Mutating a nanobody against TsaE

Target, the tRNA threonylcarbamoyladenosine biosynthesis protein TsaE from the Patescibacteria group: MEFITKSASETKSLGEKIAVDLAISHQPLVIALTGNLGSGKTTFVQGFAKGLGLKARIISPTFILMRKYGENFYHVDLYRLEGNIESEVRNLGIEDIWKDPKNIVVIEWAEKIKKMIPKSAQWIKFENLGKDERKITINH

Starting binder, a 115-residue nanobody: QVQLQESGGGLVQAGGSLRLSCAVSGITFSDRSLYWYRQAPGKQRELVAIILDDGSAIYADSAKGRFTISRDNTKNTVYLQMDNLKPEDTAVYYCNALEDYRQYWGQGTQVTVSS

Structure prediction before any mutation:
């Protein structure tokens, strides 16, 4: 399923609605985001977090790799990881986090660890089409 | 309380058009997004279109170029204009609203597209 968004507001709104729809799904919930810099991933995550009822300001964890919000929401950004990426992800304990059925884990640059991502994960691809347009593809 | 009521469904030949309406009450209509979903026989319910409070719209790829979502804040009504209908558009169409992180659904309206 593909969507074209034409603004940050539209990307946030789509993220919010997807979060509400997925929250009624079976847990655990792993959301694997792919796409280049500026493709709308973090903007989508801001809307997604709003859809879960989180009041916190969502800031990309690019430099600290992972940030927890509330009791069970984790935002991971693998952008800066190079080399032995799977070892670093294991050292962070991320696999144990997404195995817990109460947790919700959103992973930016998830393709870097594709083999580790559970098969039940929701994959979402972001493409920058120029200007403010983004193509957002929701796969299973 | 929050109520959504769809209308405008029916039987139409392929290539035809239908306009769905959804009357919304029990929420502040003008400050929120509204949604159309559909559920084909034996399939999961899927998002078709979103209309934001400012009138901008997002479409699933299956609806793009053929469907137009719109709103009338004076009538608290959201519309789905469906053009160039195909047999694969046959489904129950649902209006949806989000209030305080809860989803509210209408009863649905049947759209049947014959070949």
């Amino acid at each position: 399923m593909e969507f074209i968004t034409k603004s940050a507001s539209e990307t946030k709104s789509l993220g919010e609605k997807i979060a509400v729809d997925l929250a009624i799904s079976h847990q655990p919930l792993v959301i694997a985001l792919t796409g280049n810099l500026g493709s709308g991933k973090t903007t989508f995550v801001q809307g997604f977090a709003k859809g879960l009822g989180l009041k916190a300001r969502i800031i990309s964890p690019t430099f600290i790799l992972m940030r927890k919000y509330g009791e069970n929401f984790y935002h991971v950004d693998l952008y800066r990881l190079e080399g032995n990426i799977e070892s670093e992800v294991r050292n962070l304990g991320i696999e144990d986090i997404w195995k817990d059925p109460k947790n919700i884990v959103v992973i930016e640059w998830a393709e870097k660890i594709k083999k580790m991502i559970p098969k039940s994960a929701q994959w979402i691809k972001f493409e920058n089409l120029g200007k403010d347009e983004r193509k957002i593809t929701i796969n299973h | 309380q929050v109520q959504l009521q769809e209308s405008g469904g029916g039987l139409v030949q392929a290539g035809g058009s239908l306009r769905l309406s959804c009357a919304v009450s029990g929420i502040t209509f003008s400050d929120r997004s509204l949604y159309w979903y559909r559920q084909a026989p034996g399939k999961q319910r899927e998002l078709v279109a979103i209309i934001l409070d400012d009138g901008s719209a997002i479409y699933a790829d299956s609806a793009k170029g053929r469907f137009t979502i719109s709103r009338d804040n004076t009538k608290n009504t959201v519309y789905l204009q469906m053009d160039n209908l195909k047999p694969e558009d046959t489904a129950v169409y649902y209006c949806n609203a989000l209030e305080d992180y809860r989803q509210y659904w209408g009863q649905g309206t049947q759209v049947t597209v014959s070949s």

The site on the target combines an N-terminal strand, M1 to T5, with a helix running through S9 to I24 and a patch around K50 to G53. It offers hydrophobic side chains (F3, L14, V20) among charged ones (E10, E16, K17, D21). All structures and binding outcomes here are computed, and none has been measured.

Residues are numbered sequentially along each chain, without an antibody numbering scheme. Each variant is made from and compared with the template, the best design so far.

Is the combination Y35G, I50V, I58F and N96E neutral for binding?

Prediction: No, it is very detrimental. In the template, Y35 and N96 engage target K17, I50 touches target L14, and I58 rests on target F3, T5 and E10. The variant cannot be placed reliably, so its contacts are unknown. Removing one ring and reshaping two hydrophobic side chains may spoil the fit.

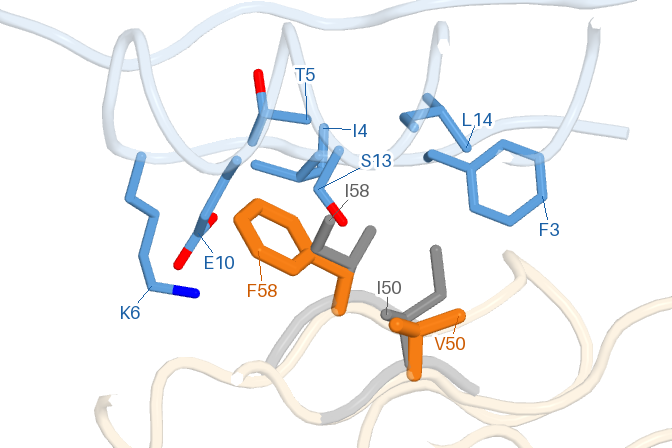
I58F and I50V overlaid on the template pose near target F3, T5, E10 and L14, with old side chains gray, new ones orange and target residues blue. In every panel, a dashed line is a polar contact in that particular model; the text goes by what most predictions agree on, which may be fewer bonds.

What is the expected effect of Y35F, L52V, N96Q and Y101I?

Prediction: Much weaker binding, with no dependable pose. The template's L52 lies against target S9, E10 and S13, and its Y101 against target G53. Shortening the first, removing the ring of the second or altering the partners of target K17 could each be responsible.

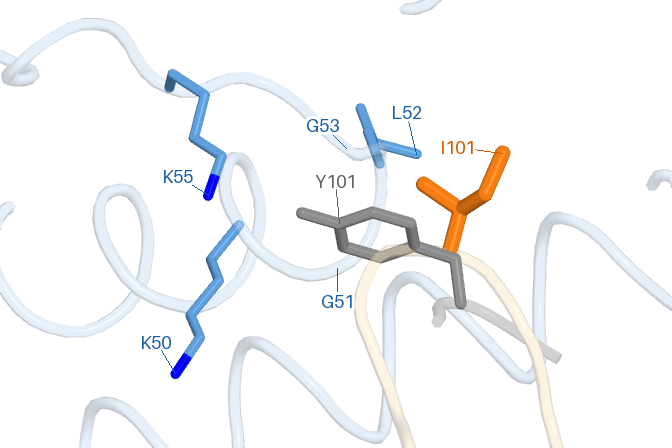
Y101I beside target K50, G51 and G53.

Keep, cut or indifferent: Y35R, I50D, I58V and Y101M?

Prediction: Cut; modelled binding worsens sharply, and no clear pose emerges. Arginine would bring a like charge to target K17, and aspartate a charge to hydrophobic target L14. Both look unfavorable, though neither is tested alone.

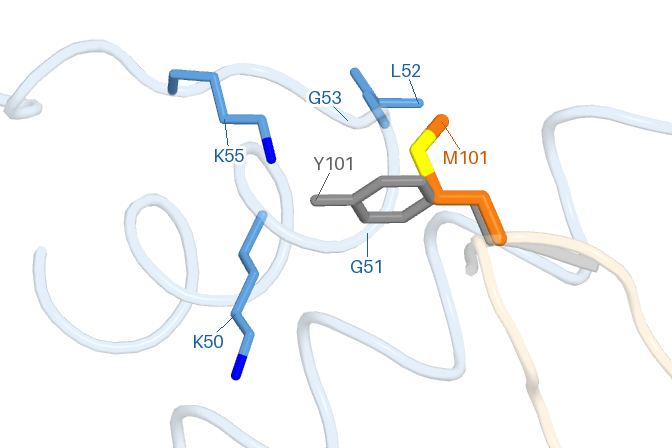
Y101M overlaid on the template pose near target K50 and G53.

Does binding drop with Y101T?

Prediction: Yes, it is expected to drop steeply. Tyrosine in this CDR3 position leans on target G53, and with threonine the binder's placement becomes uncertain. Glycine leaves its backbone exposed, and a short, branched side chain probably covers that surface less well than a flat ring.

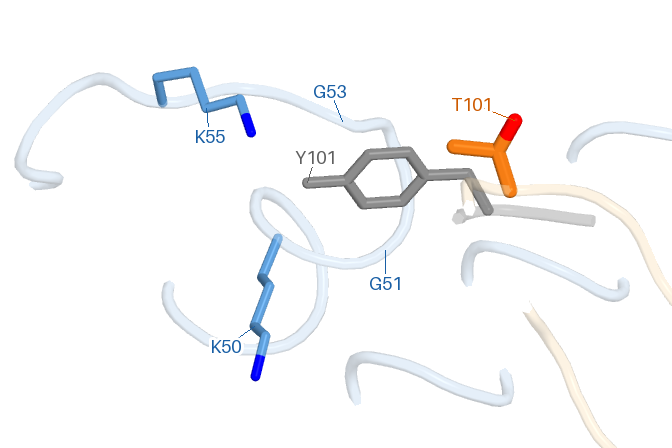
Y101T overlaid on the template pose near target G51 and G53.

Are T28I and Y101H together a neutral change?

Prediction: No, they benefit computed binding, and both enter the template. Histidine keeps the contact with target G53, consistent with a preference for a ring. Binder position 28, in CDR1, has no stable contact before or after, and binder S56 loses its hydrogen bond to target E10. These contacts do not explain the gain, and neither mutation can claim it alone.

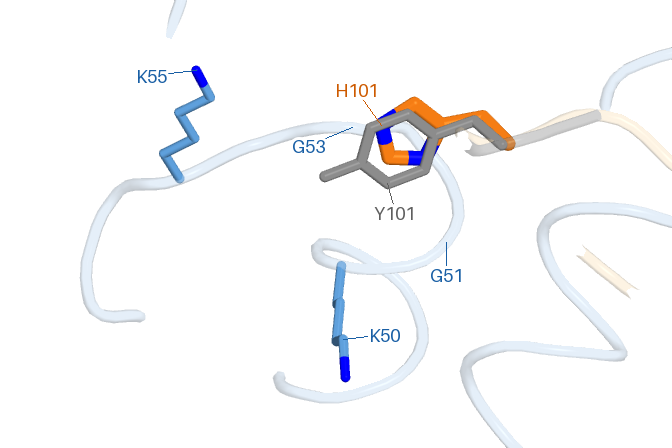
Y101H beside target K50, G51 and G53.

How should I50L, L52E, I58L and Y59R affect binding?

Prediction: They are expected to diminish it greatly, leaving no trustworthy pose. All lie in CDR2, where Y59 only grazes the target strand. Glutamate at 52 may repel target E10, while the leucines change the shapes presented to target L14 and F3.

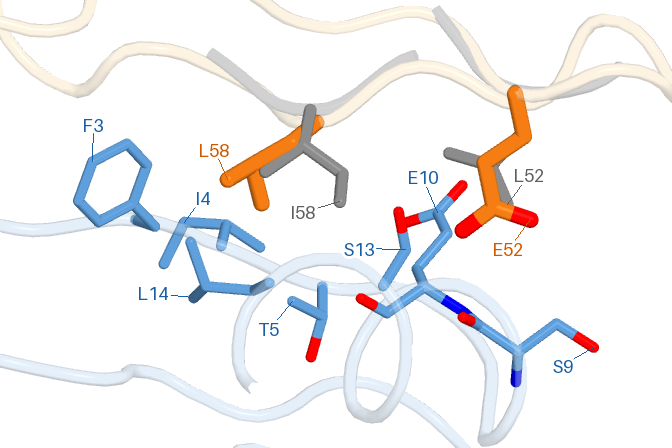
L52E and I58L overlaid on the template pose near target F3, E10 and S13.

What is the call on Y35V with I50R: keep, cut or indifferent?

Prediction: Cut; predicted binding is far worse, and the pose is unresolved. Valine offers less surface than tyrosine to the long side chain of target K17. Arginine puts a bulky charge where isoleucine meets target L14. Either could disrupt packing.

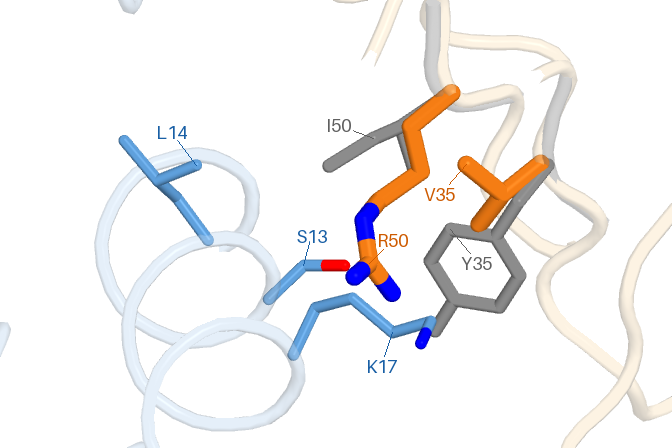
I50R and Y35V overlaid on the template pose near target S13, L14 and K17.

Judge the I58K variant: does binding fall?

Prediction: Yes, modelled binding falls a long way, with no convincing pose. Lysine might seem a good partner for target E10, but the isoleucine also sits against target F3 and T5. This spot appears to need compact hydrophobic bulk more than a complementary charge.

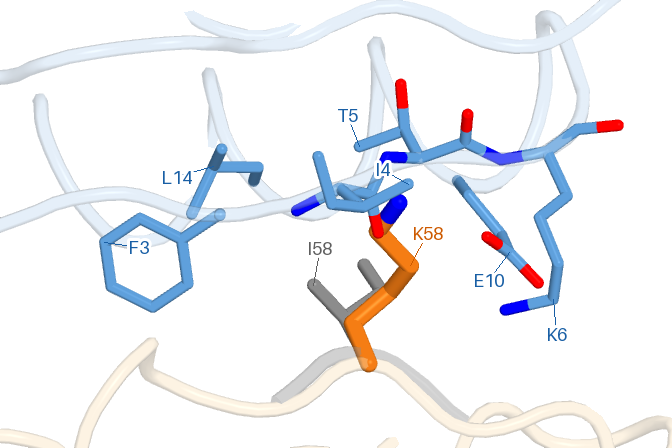
I58K overlaid on the template pose near target F3, T5 and E10.

Is D54G neutral as far as binding goes?

Prediction: No, it is predicted to be beneficial, and it joins the template. Neither residue at this CDR2 position makes a lasting target contact, but binder S56 regains its hydrogen bond to target E10. Glycine may let the loop turn more easily, or removing a negative charge may ease the approach to that glutamate.

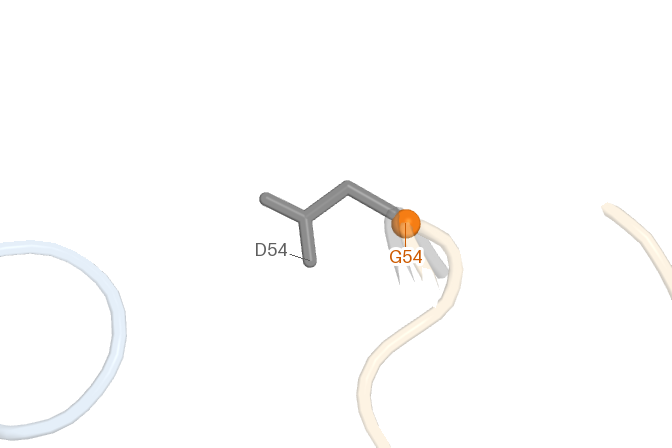
D54G, with no target residue close enough to be drawn.

What effect is expected from I50V with A57H?

Prediction: Much poorer binding, in a shifted pose. The shorter valine gives up target L14 and merely brushes target F3, while histidine loses alanine's faint contact with target E10. Binder L52 also leaves target S9 and S13. New contacts, including a hydrogen bond from binder D53 to target S9, apparently do not compensate.

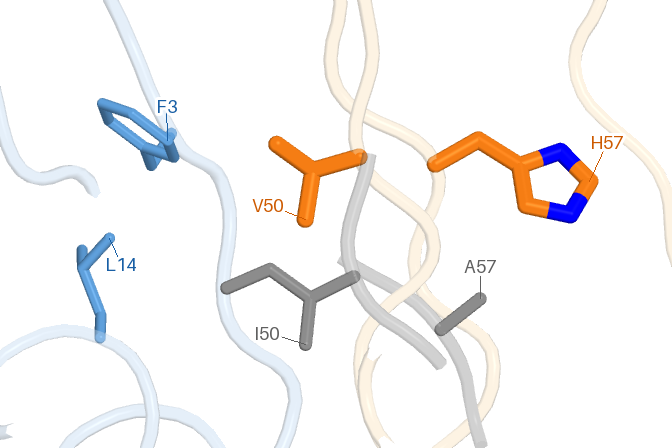
I50V and A57H with target F3 and L14.

Keep, cut or indifferent: I58L with L98Y?

Prediction: Cut; computed binding worsens greatly, and the binder has no reliable placement. Leucine moves the branch point of the side chain facing target F3. In CDR3, tyrosine may be too large for the place where L98 meets target E16 and V20.

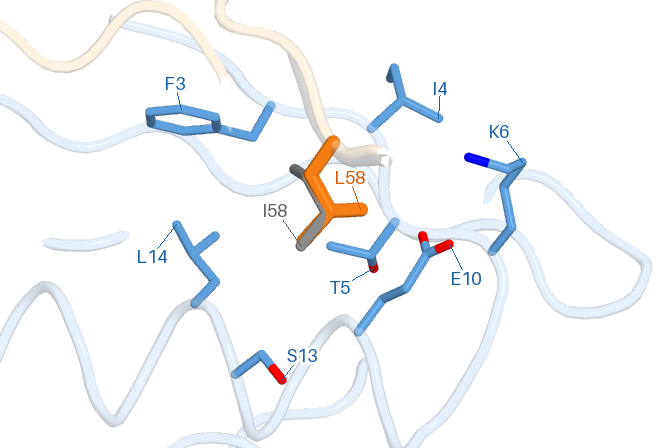
I58L overlaid on the template pose near target F3, T5 and E10.

Does binding drop with S56R and I58A?

Prediction: Yes, a large drop is expected, with no settled pose. Arginine replaces the small hydroxyl side chain that bonds to target E10, and alanine removes most of the bulk against target F3 and T5. Any attraction between arginine and glutamate seems insufficient to rescue the pair.

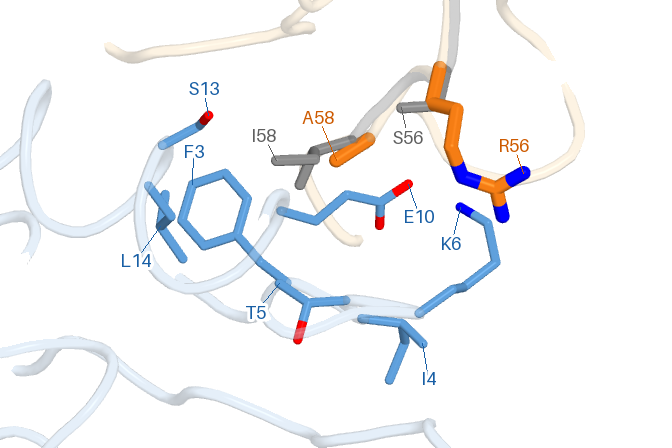
I58A and S56R overlaid on the template pose near target F3, T5 and E10.

Is L52S a neutral change?

Prediction: No, it is strongly detrimental to modelled binding. Leucine spans target S9, E10 and S13, whereas serine hardly reaches S13. Binder S56 gains some packing against target E10, but the result suggests that even this polar stretch of helix favors a sizeable nonpolar cover.

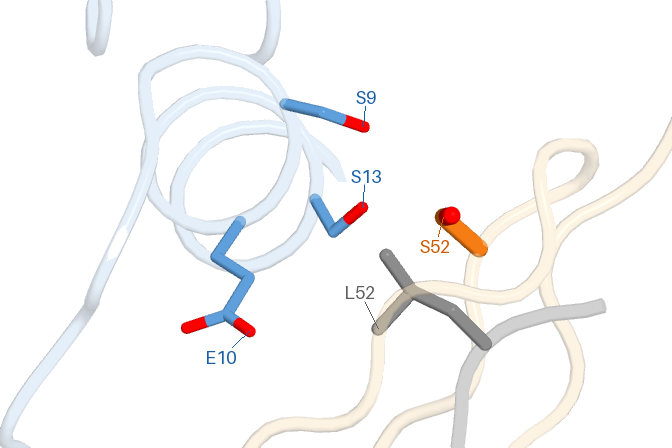
L52S beside target S9, E10 and S13.

In short, what should Y35I, L52S, I58L and N96R do to binding?

Prediction: They are expected to weaken it severely, and the new contacts cannot be established. The set includes L52S, already harmful alone. Arginine at 96 may add to the damage by replacing a hydrogen-bond partner of target K17 with a like charge.

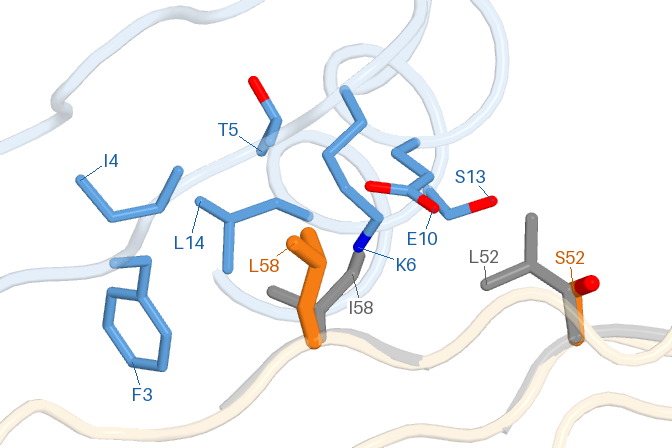
I58L and L52S overlaid on the template pose near target F3, E10 and S13.

What is the call on L52F, S56T, A57K and L98P?

Prediction: Cut; predicted binding is far poorer, without a credible pose. The CDR2 mutations all add bulk near target E10. Proline constrains the CDR3 backbone and would probably give up leucine's reach to target E16 and V20. Their separate effects are unknown.

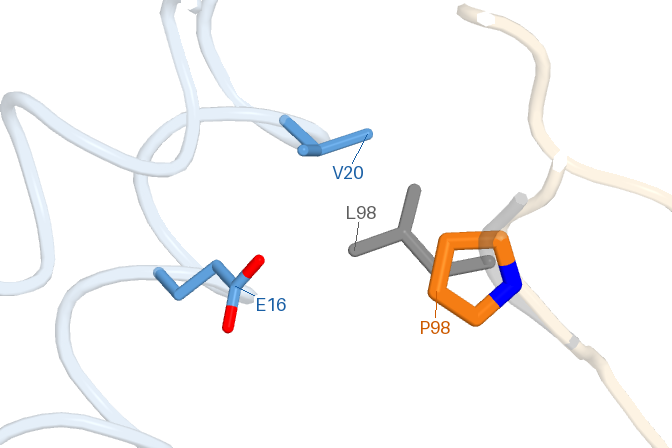
L98P overlaid on the template pose near target E16 and V20.

Judge I58T: does binding to the target drop?

Prediction: Yes, computed binding drops heavily. The binder shifts, so threonine touches target M1 and F3 where isoleucine covers F3, T5 and E10. Binder Y37 loses its hydrogen bond to target D21, and binder L47 trades target F3 for M1. Threonine is branched like isoleucine but smaller and polar, suggesting that hydrophobic bulk here holds the wider interface in register.

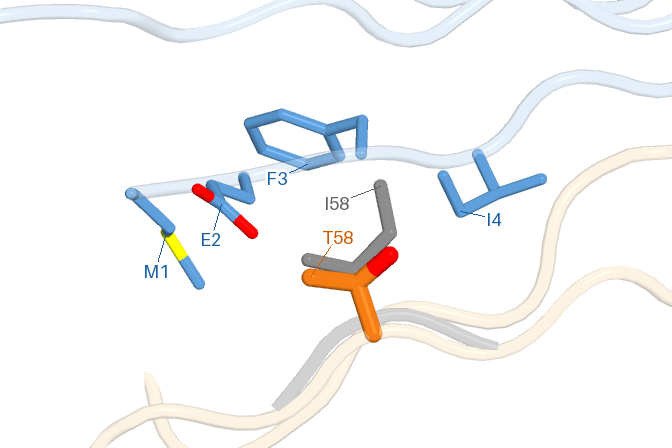
I58T near target M1 to I4, with the old binder laid onto the new pose.

Are D31T, S33D, D53P and Q103N neutral together?

Prediction: No, they improve predicted binding, and all are kept. Unlike the serine it replaces, binder D33 hydrogen-bonds to target S13, although it sits near the like charge of target E16. Binder N103 retains glutamine's hydrogen bonds to target K17 and D21 but loses its packing against V20 and I24. Binder positions 31 and 53 have no consistent contact before or after. The new bond may help, but no variant isolates it.

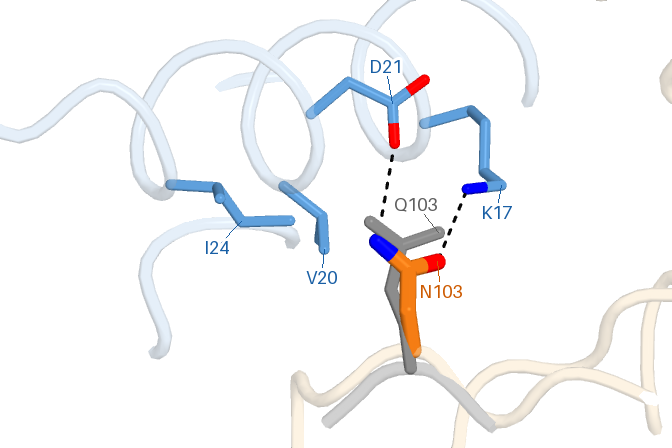
Q103N beside target K17, V20, D21 and I24.

This last variant is the best overall, carrying T28I, D31T, S33D, D53P, D54G, Y101H and Q103N. Its interface is confidently modelled, and it is predicted to bind far better than the starting design.

Final sequence: QVQLQESGGGLVQAGGSLRLSCAVSGIIFSTRDLYWYRQAPGKQRELVAIILPGGSAIYADSAKGRFTISRDNTKNTVYLQMDNLKPEDTAVYYCNALEDHRNYWGQGTQVTVSS

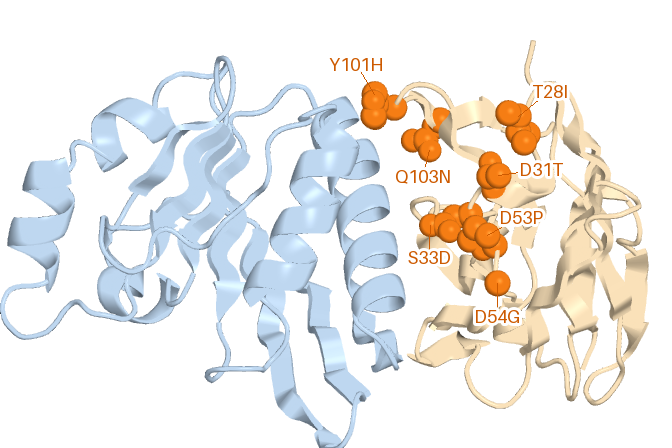
The whole final complex, with the target pale blue, the binder pale orange and side chains that differ from the start as orange spheres.

Against this target, the predictions favor a hydrophobic CDR2 face: isoleucine at binder 58 against target F3, T5 and E10, and leucine at 52 along target S9 to S13. Single mutations support both. Binder I50 on target L14 also looks worth keeping, though it is only ever changed alongside other residues. At binder 101 they favor a ring over target G53, and in the final design the histidine also hydrogen-bonds to the backbone of target K50.

The favored design surrounds these contacts with polar partners: binder Y37 and N103 for target K17 and D21, N96 for target K17, S56 for target E10, and D33 for target S13. It also retains Y35 against target K17, L98 against target V20, and framework residues L47, A60 and D61 along the target strand.

The predictions argue against lysine or threonine at binder 58, serine at 52, threonine at 101, and changing several packing residues at once. They favor leaving the hydrophobic core intact and adjusting its edges, as with glycine at binder 54.